Designing a minibinder for a Cx9C protein

The target, mitochondrial Cx9C motif-containing protein 4 from Pezizomycotina: MGTSVEETVKQDPPCHSKACAIQDCIQKNGYNEAKCQDQIDALYACCELFYKRQGRDARTVSCPKPNLLDLRIKQRKEEKEKGNNGPLYHEPKRR

The starting binder, 63 residues long: SHIKMARMAFQMVKKHTSSPLAIKFFERKEIQTINEAKNEKSEEMKEDIVMEFYQQVHPFINQ

Predicted complex (target, then binder):
Amino acid sequence: MGTSVEETVKQDPPCHSKACAIQDCIQKNGYNEAKCQDQIDALYACCELFYKRQGRDARTVSCPKPNLLDLRIKQRKEEKEKGNNGPLYHEPKRR
Amino acid sequence: SHIKMARMAFQMVKKHTSSPLAIKFFERKEIQTINEAKNEKSEEMKEDIVMEFYQQVHPFINQ
């Protein structure tokens, strides 16, 4: 049996369940996106595999287009390296 | 235009919910989307940024 990511790339639309997981997480956590970053990262991993397998001209409503996906992944890596959650101008403060 | 599309999507959110948490979340996303799109030089990238926001709104207003 393939990995969860490999199965989700084959969905119709591709990566659909990963996009749904973000929406569910946001709603269940009071619209606190910082609690849903693992789900966001899982979508980006699915989208990377989708473009790797189908080509960068392929499209799914679940994924940003390739150039934007690349930017979002770069932003996420920068956030993780600095310990920030979310975009550069959105930092949780200590309480 | 791209900016008008983002604004329209947020207005649809406001019409579909009175939840302050949801409105605040999508309002912040709208502002971020518009600012990011304005900073892009590529019209294709501007459209992609706005479409990303729309794809977050669309399922919410259609559930």
């Amino acid at each position: 049996m393939g990995t969860s990511v490999e199965e989700t790339v084959k969905q119709d639309p591709p990566c659909h369940s990963k996009a749904c997981a973000i929406q569910d997480c946001i709603q269940k956590n009071g619209y606190n996106e910082a609690k849903c970053q693992d789900q966001i990262d899982a979508l980006y991993a699915c989208c990377e595999l989708f473009y790797k397998r189908q080509g960068r001209d392929a499209r799914t409503v679940s994924c940003p287009k390739p150039n934007l996906l690349d930017l979002r992944i770069k932003q996420r890596k920068e956030e993780k390296e600095k310990g920030n959650n979310g975009p550069l101008y959105h930092e949780p403060k200590r309480r | 235009s791209h900016i008008k599309m983002a604004r329209m999507a947020f207005q649809m959110v406001k019409k579909h919910t009175s939840s302050p948490l949801a409105i605040k979340f999508f309002e912040r996303k709208e502002i971020q989307t518009i600012n990011e799109a304005k900073n892009e030089k590529s019209e294709e990238m501007k459209e992609d940024i706005v479409m990303e926001f729309y794809q977050q709104v669309h399922p919410f207003i259609n559930q």

The site has two patches. Binder helix 2 lies against target I26, G30, Y31 and E33. Binder helix 3 covers target L68 and reaches target Q23, while acidic residues from both helices pair with target K65 and R72.

Every structure and outcome here is computed, and nothing is measured. Each candidate adds mutations to the reference, the best design so far.

1. True or false: L21V+F25L+E36R binds about as well as the reference? Prediction: false, it binds far worse. No reliable pose emerges, so explanations are tentative. F25L shrinks the side chain resting on target I26, Y31 and E33, and E36R puts a positive charge where glutamate pairs with target R72.

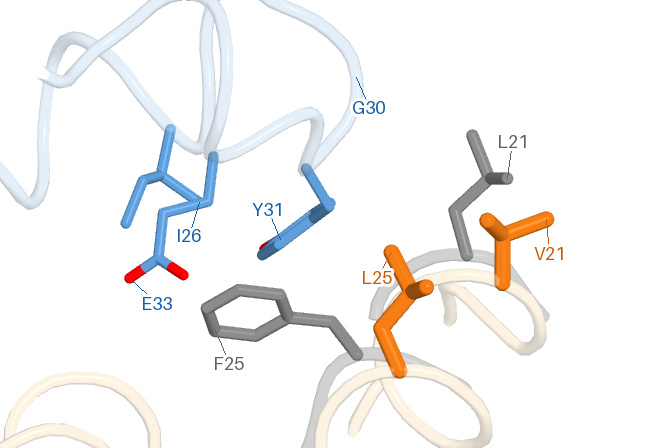
F25L and L21V overlaid on the earlier pose near target I26, G30, Y31 and E33, with old side chains gray, new ones orange and target residues blue. Throughout, dashed lines are the polar contacts of just the one model drawn; a bond that most other predictions lack is treated as absent in the text.

2. Is binding preserved in R28L+I49F+Q63W? Prediction: no, it is reduced. On helix 3, F49 extends isoleucine's contact with target L68 to L71 and R72, but the binder shifts. Neither of the other new side chains holds a contact. The extra bulk may not fit the original pose.

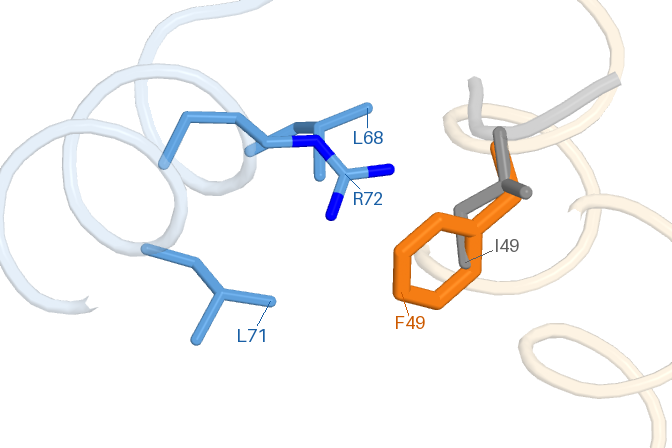
I49F with target L68, L71 and R72.

3. Does L21I+E52K+Q63L qualify as an improvement? Prediction: no, binding falls sharply. The model cannot place this binder with confidence. In the reference, E52 on helix 3 rests on target L68 and forms a salt bridge with target R72, so a lysine there plausibly turns attraction into repulsion.

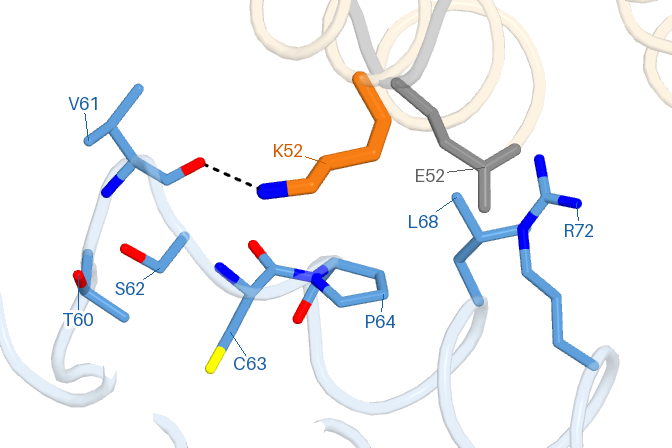
E52K with target P64, L68, R72 and their neighbors.

4. Which binds more tightly, F26I+I49F+E52M or the reference? Prediction: the reference, by far. M52 lies against target P64, L68 and R72, but cannot form the salt bridge. F49 keeps to target L68, and binder I26 loses a faint contact with target Y31. Hydrophobic packing seems a poor substitute for the charge pair.

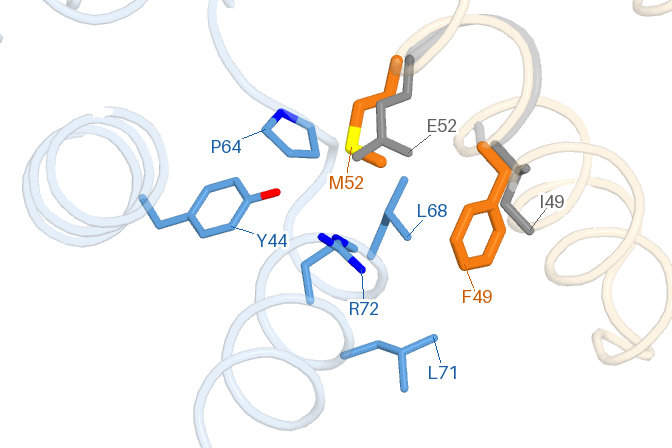
E52M and I49F with target Y44, P64, L68, L71 and R72.

5. True or false: L21I+F25T+E52K matches the reference? Prediction: false, it binds much worse. The pose is unresolved. Both patches could suffer, since threonine removes the ring beside target Y31 and lysine reverses the charge facing target R72.

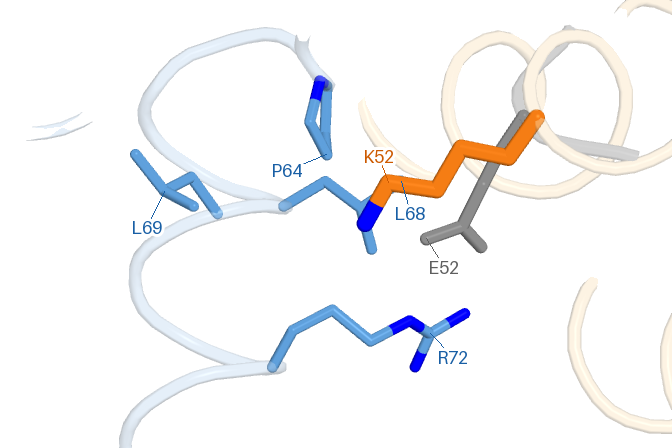
E52K overlaid on the earlier pose near target P64, L68, L69 and R72.

6. Does L21M+A22L+Q63L preserve binding? Prediction: no, it weakens. M21 trades target G30 for Y31, which L22 also touches, while L63 makes no lasting contact. The binder moves, and its F25 loses target E33. Larger side chains may crowd this end of helix 2.

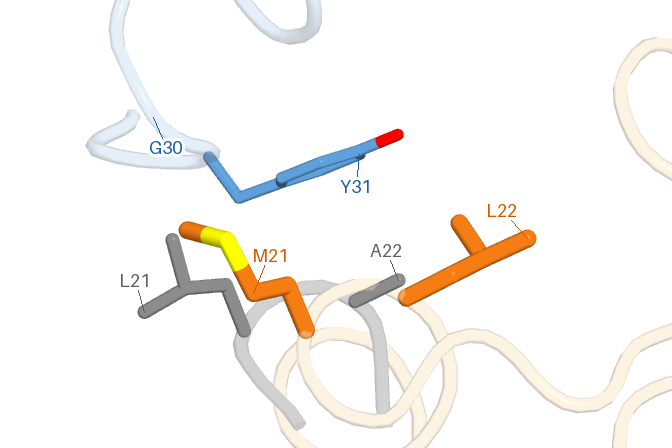
L21M and A22L with target G30 and Y31.

7. Does A22L+F25M+E36S count as an improvement? Prediction: no, binding drops steeply. The pose shifts, with L22 still on target Y31. M25 keeps target I26 and Y31 but loses E33, and S36 offers target R72 a hydrogen bond in place of a salt bridge. Both are plausibly weaker substitutes.

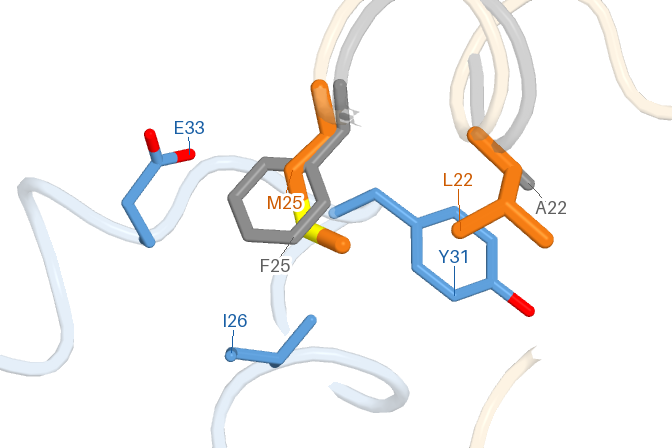
F25M and A22L with target I26, Y31 and E33.

8. Which is the tighter binder, A22F+F26W+Q63Y or the reference? Prediction: the reference, by a wide margin. The larger rings find no new partners: F22 stays on target Y31, W26 only grazes it, and Y63 has no stable contact. Binder L21 slips from target G30 to Y31, but these changes hardly explain so large a loss.

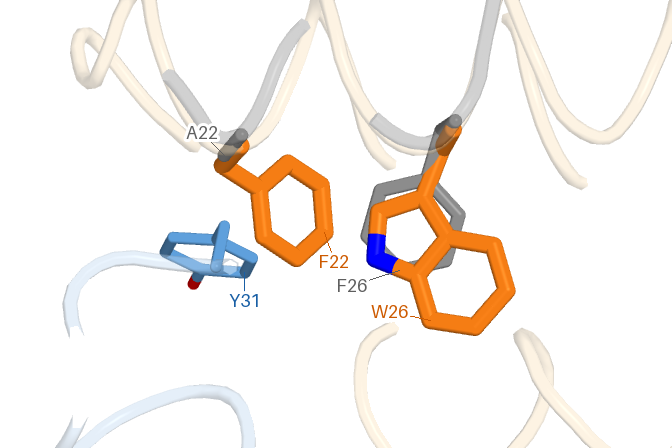
A22F and F26W with target Y31.

9. True or false: F60R binds about as well as the reference? Prediction: false, it binds worse. On helix 3, F60 only brushes target Q27 and Y31, whereas R60 contacts target C20 and forms a salt bridge with target D24. However, the binder shifts and its L21 leaves target G30. The new pair may come at the expense of overall fit.

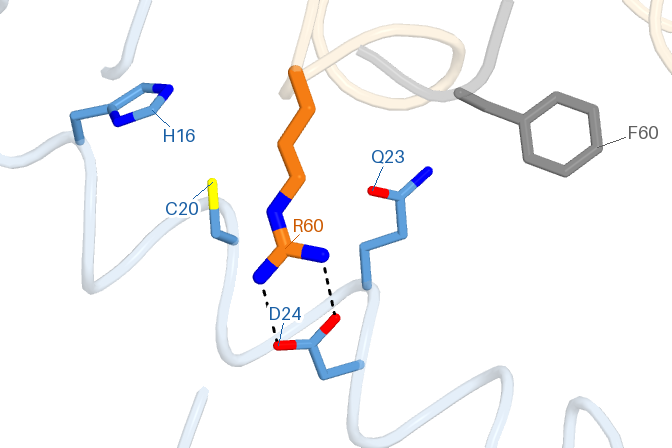
F60R near target H16, C20, Q23 and D24, with the old binder overlaid on the new pose.

10. Is binding preserved in M51E? Prediction: preserved and improved. M51 on helix 3 has no regular partner, while E51 sits at the edge of contact with target K65. Attraction between opposite charges is a likely reason, even without close packing. This candidate becomes the reference.

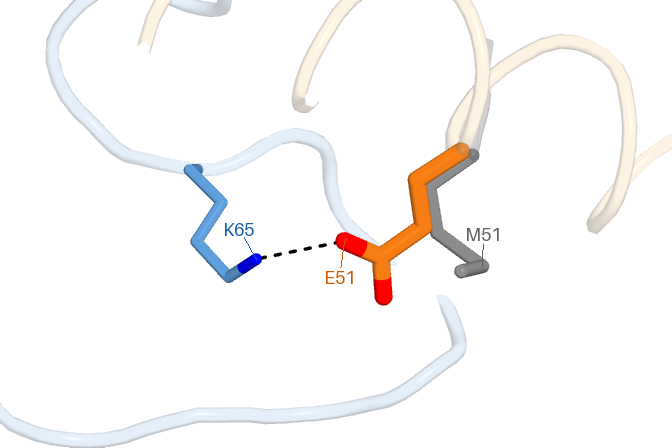
M51E with target K65.

11. Does A22V+R28M+Q55F qualify as an improvement? Prediction: no, binding is far weaker. V22 stays on target Y31, position 28 still lacks a steady partner, and F55 firms up a slight contact with target V61. Yet the pose shifts and binder P59 loses target Q23, perhaps to accommodate the added bulk.

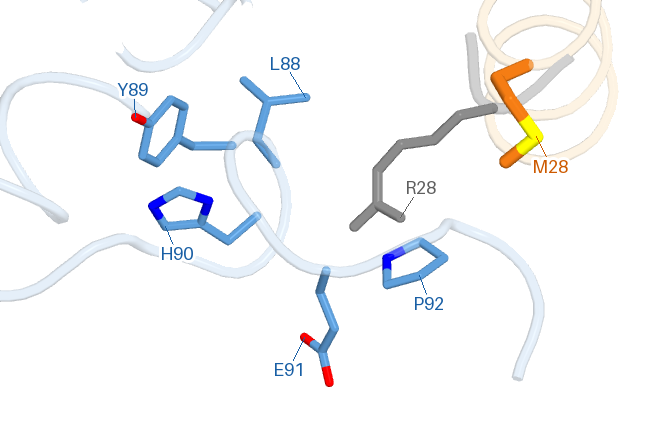
R28M with target L88, Y89, H90, E91 and P92.

12. Which binds more tightly, E36Q+E52P+Q63F or the reference? Prediction: the reference, by a long way. The candidate has no dependable pose. It gives up both glutamates that pair with target R72, and proline probably disrupts helix 3 as well.

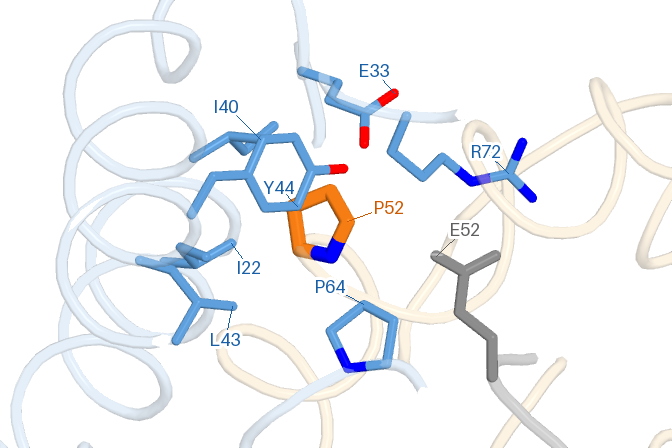
E52P overlaid on the earlier pose, with target residues including Y44, P64 and R72.

13. True or false: F25Y+H58M+P59V binds about as well as the reference? Prediction: false, it binds better. Y25 keeps its ring on target I26 and Y31 and adds a hydrogen bond to target E33. V59 extends proline's contact with target Q23 to A19 and C20, and may steady helix 3, while M58 stays off the interface. The gain cannot be assigned to one mutation, and all three carry forward.

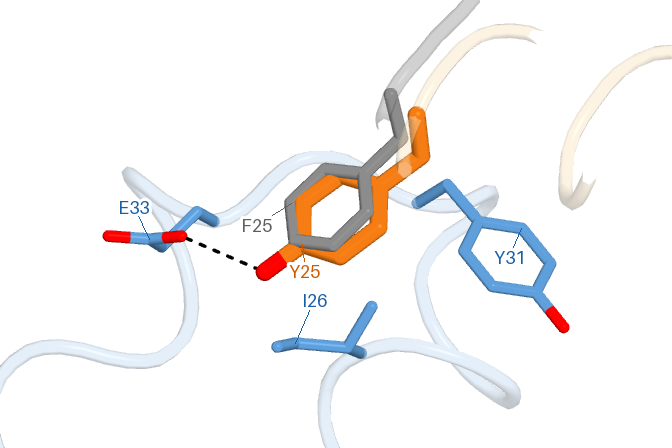
F25Y with target I26, Y31 and E33.

14. Does K15N+S19N+F26Y preserve binding? Prediction: yes, essentially unchanged. Y26 turns a glancing contact with target Q23 into a hydrogen bond, N19 skims target Y31, and N15 has no partner. Losses may offset this, as binder V59 and Q63 both let go of target C20. The reference stays.

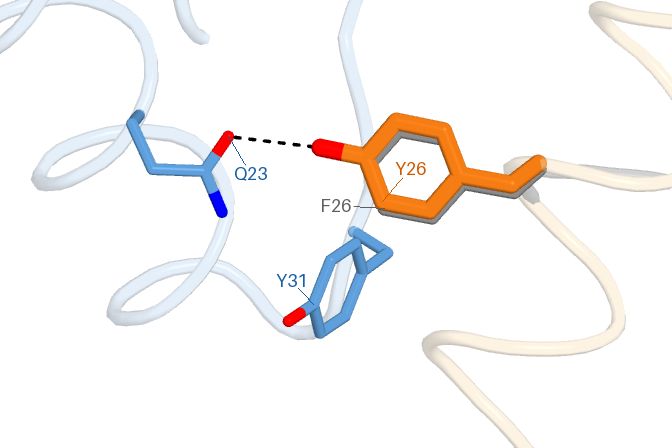
F26Y with target Q23 and Y31.

15. Does K29L+I49K+E52L count as an improvement? Prediction: no, binding falls a long way. K49 and L52 still contact target L68, and L52 adds target P64. But binder position 29 loses its salt bridge to target E33, and positions 52 and 36 lose theirs to target R72, which probably outweighs the packing.

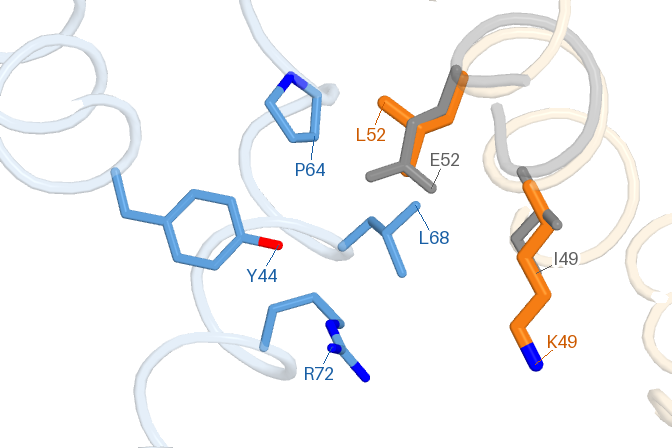
E52L and I49K with target Y44, P64, L68 and R72.

16. Which is the tighter binder, A9I+F26Y+E40H or the reference? Prediction: the candidate, so all three mutations are kept. Y26 hydrogen-bonds to target Q23, and binder Q55 gains a hydrogen bond to the backbone of target C63. I9 on helix 1 has no target partner, and H40, in a loop, grazes target L71 as glutamate does. Since Y26 makes the same bond in candidate 14 without a net gain, the contacts leave the cause uncertain.

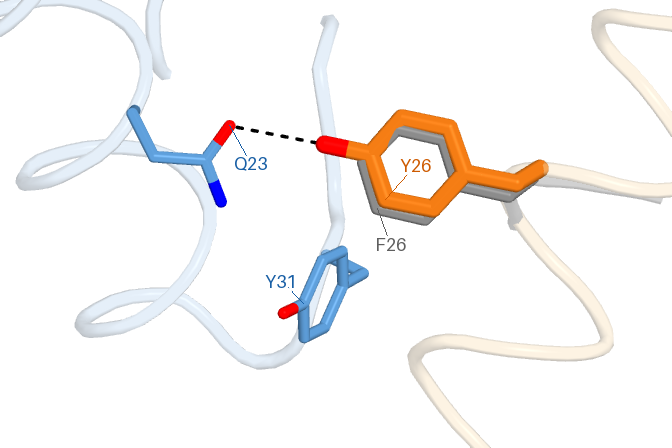
F26Y with target Q23 and Y31.

The best design overall is candidate 16, which carries A9I+F25Y+F26Y+E40H+M51E+H58M+P59V and is predicted to bind far better than the start, with a confidently modelled interface.

Its sequence: SHIKMARMIFQMVKKHTSSPLAIKYYERKEIQTINEAKNHKSEEMKEDIVEEFYQQVMVFINQ

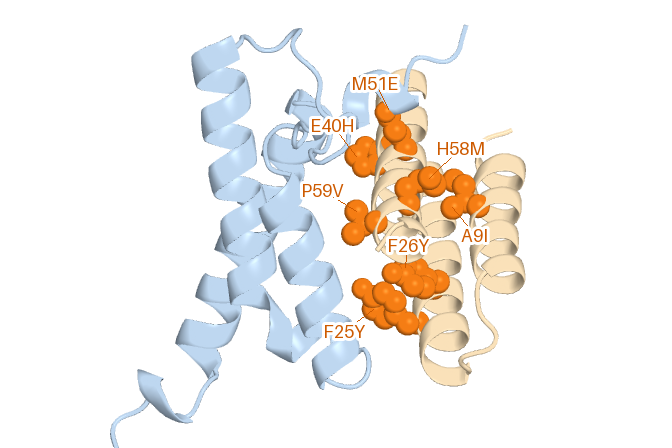
The final complex, with the target pale blue, the binder pale orange and side chains that differ from the start as orange spheres.

So what does this target want? The predictions favor acidic binder residues facing its basic patch: E36 and E52 at target R72, and D48 and E51 at target K65, all salt-bridged in the final model. Beside them, binder M45 and I49 supply hydrophobic cover for target L68. M51E is the only gain isolated to one mutation.

At the other patch, they favor a small residue at binder position 22, an aromatic at 25 against target I26 and Y31, and K29 paired with target E33. Tyrosines at binder positions 25 and 26 offer hydrogen bonds to target E33 and Q23. On helix 3, binder Q55 meets target V61 and C63, while V59 and F60 pack against target Q23.

The predictions argue against removing or reversing the charges at binder positions 36 and 52, replacing the ring at 25 with a nonaromatic side chain, or enlarging 22, though these changes always come with others. They also disfavor arginine at 60. New contacts alone are a poor guide, as every candidate that shifts the pose is predicted to bind worse.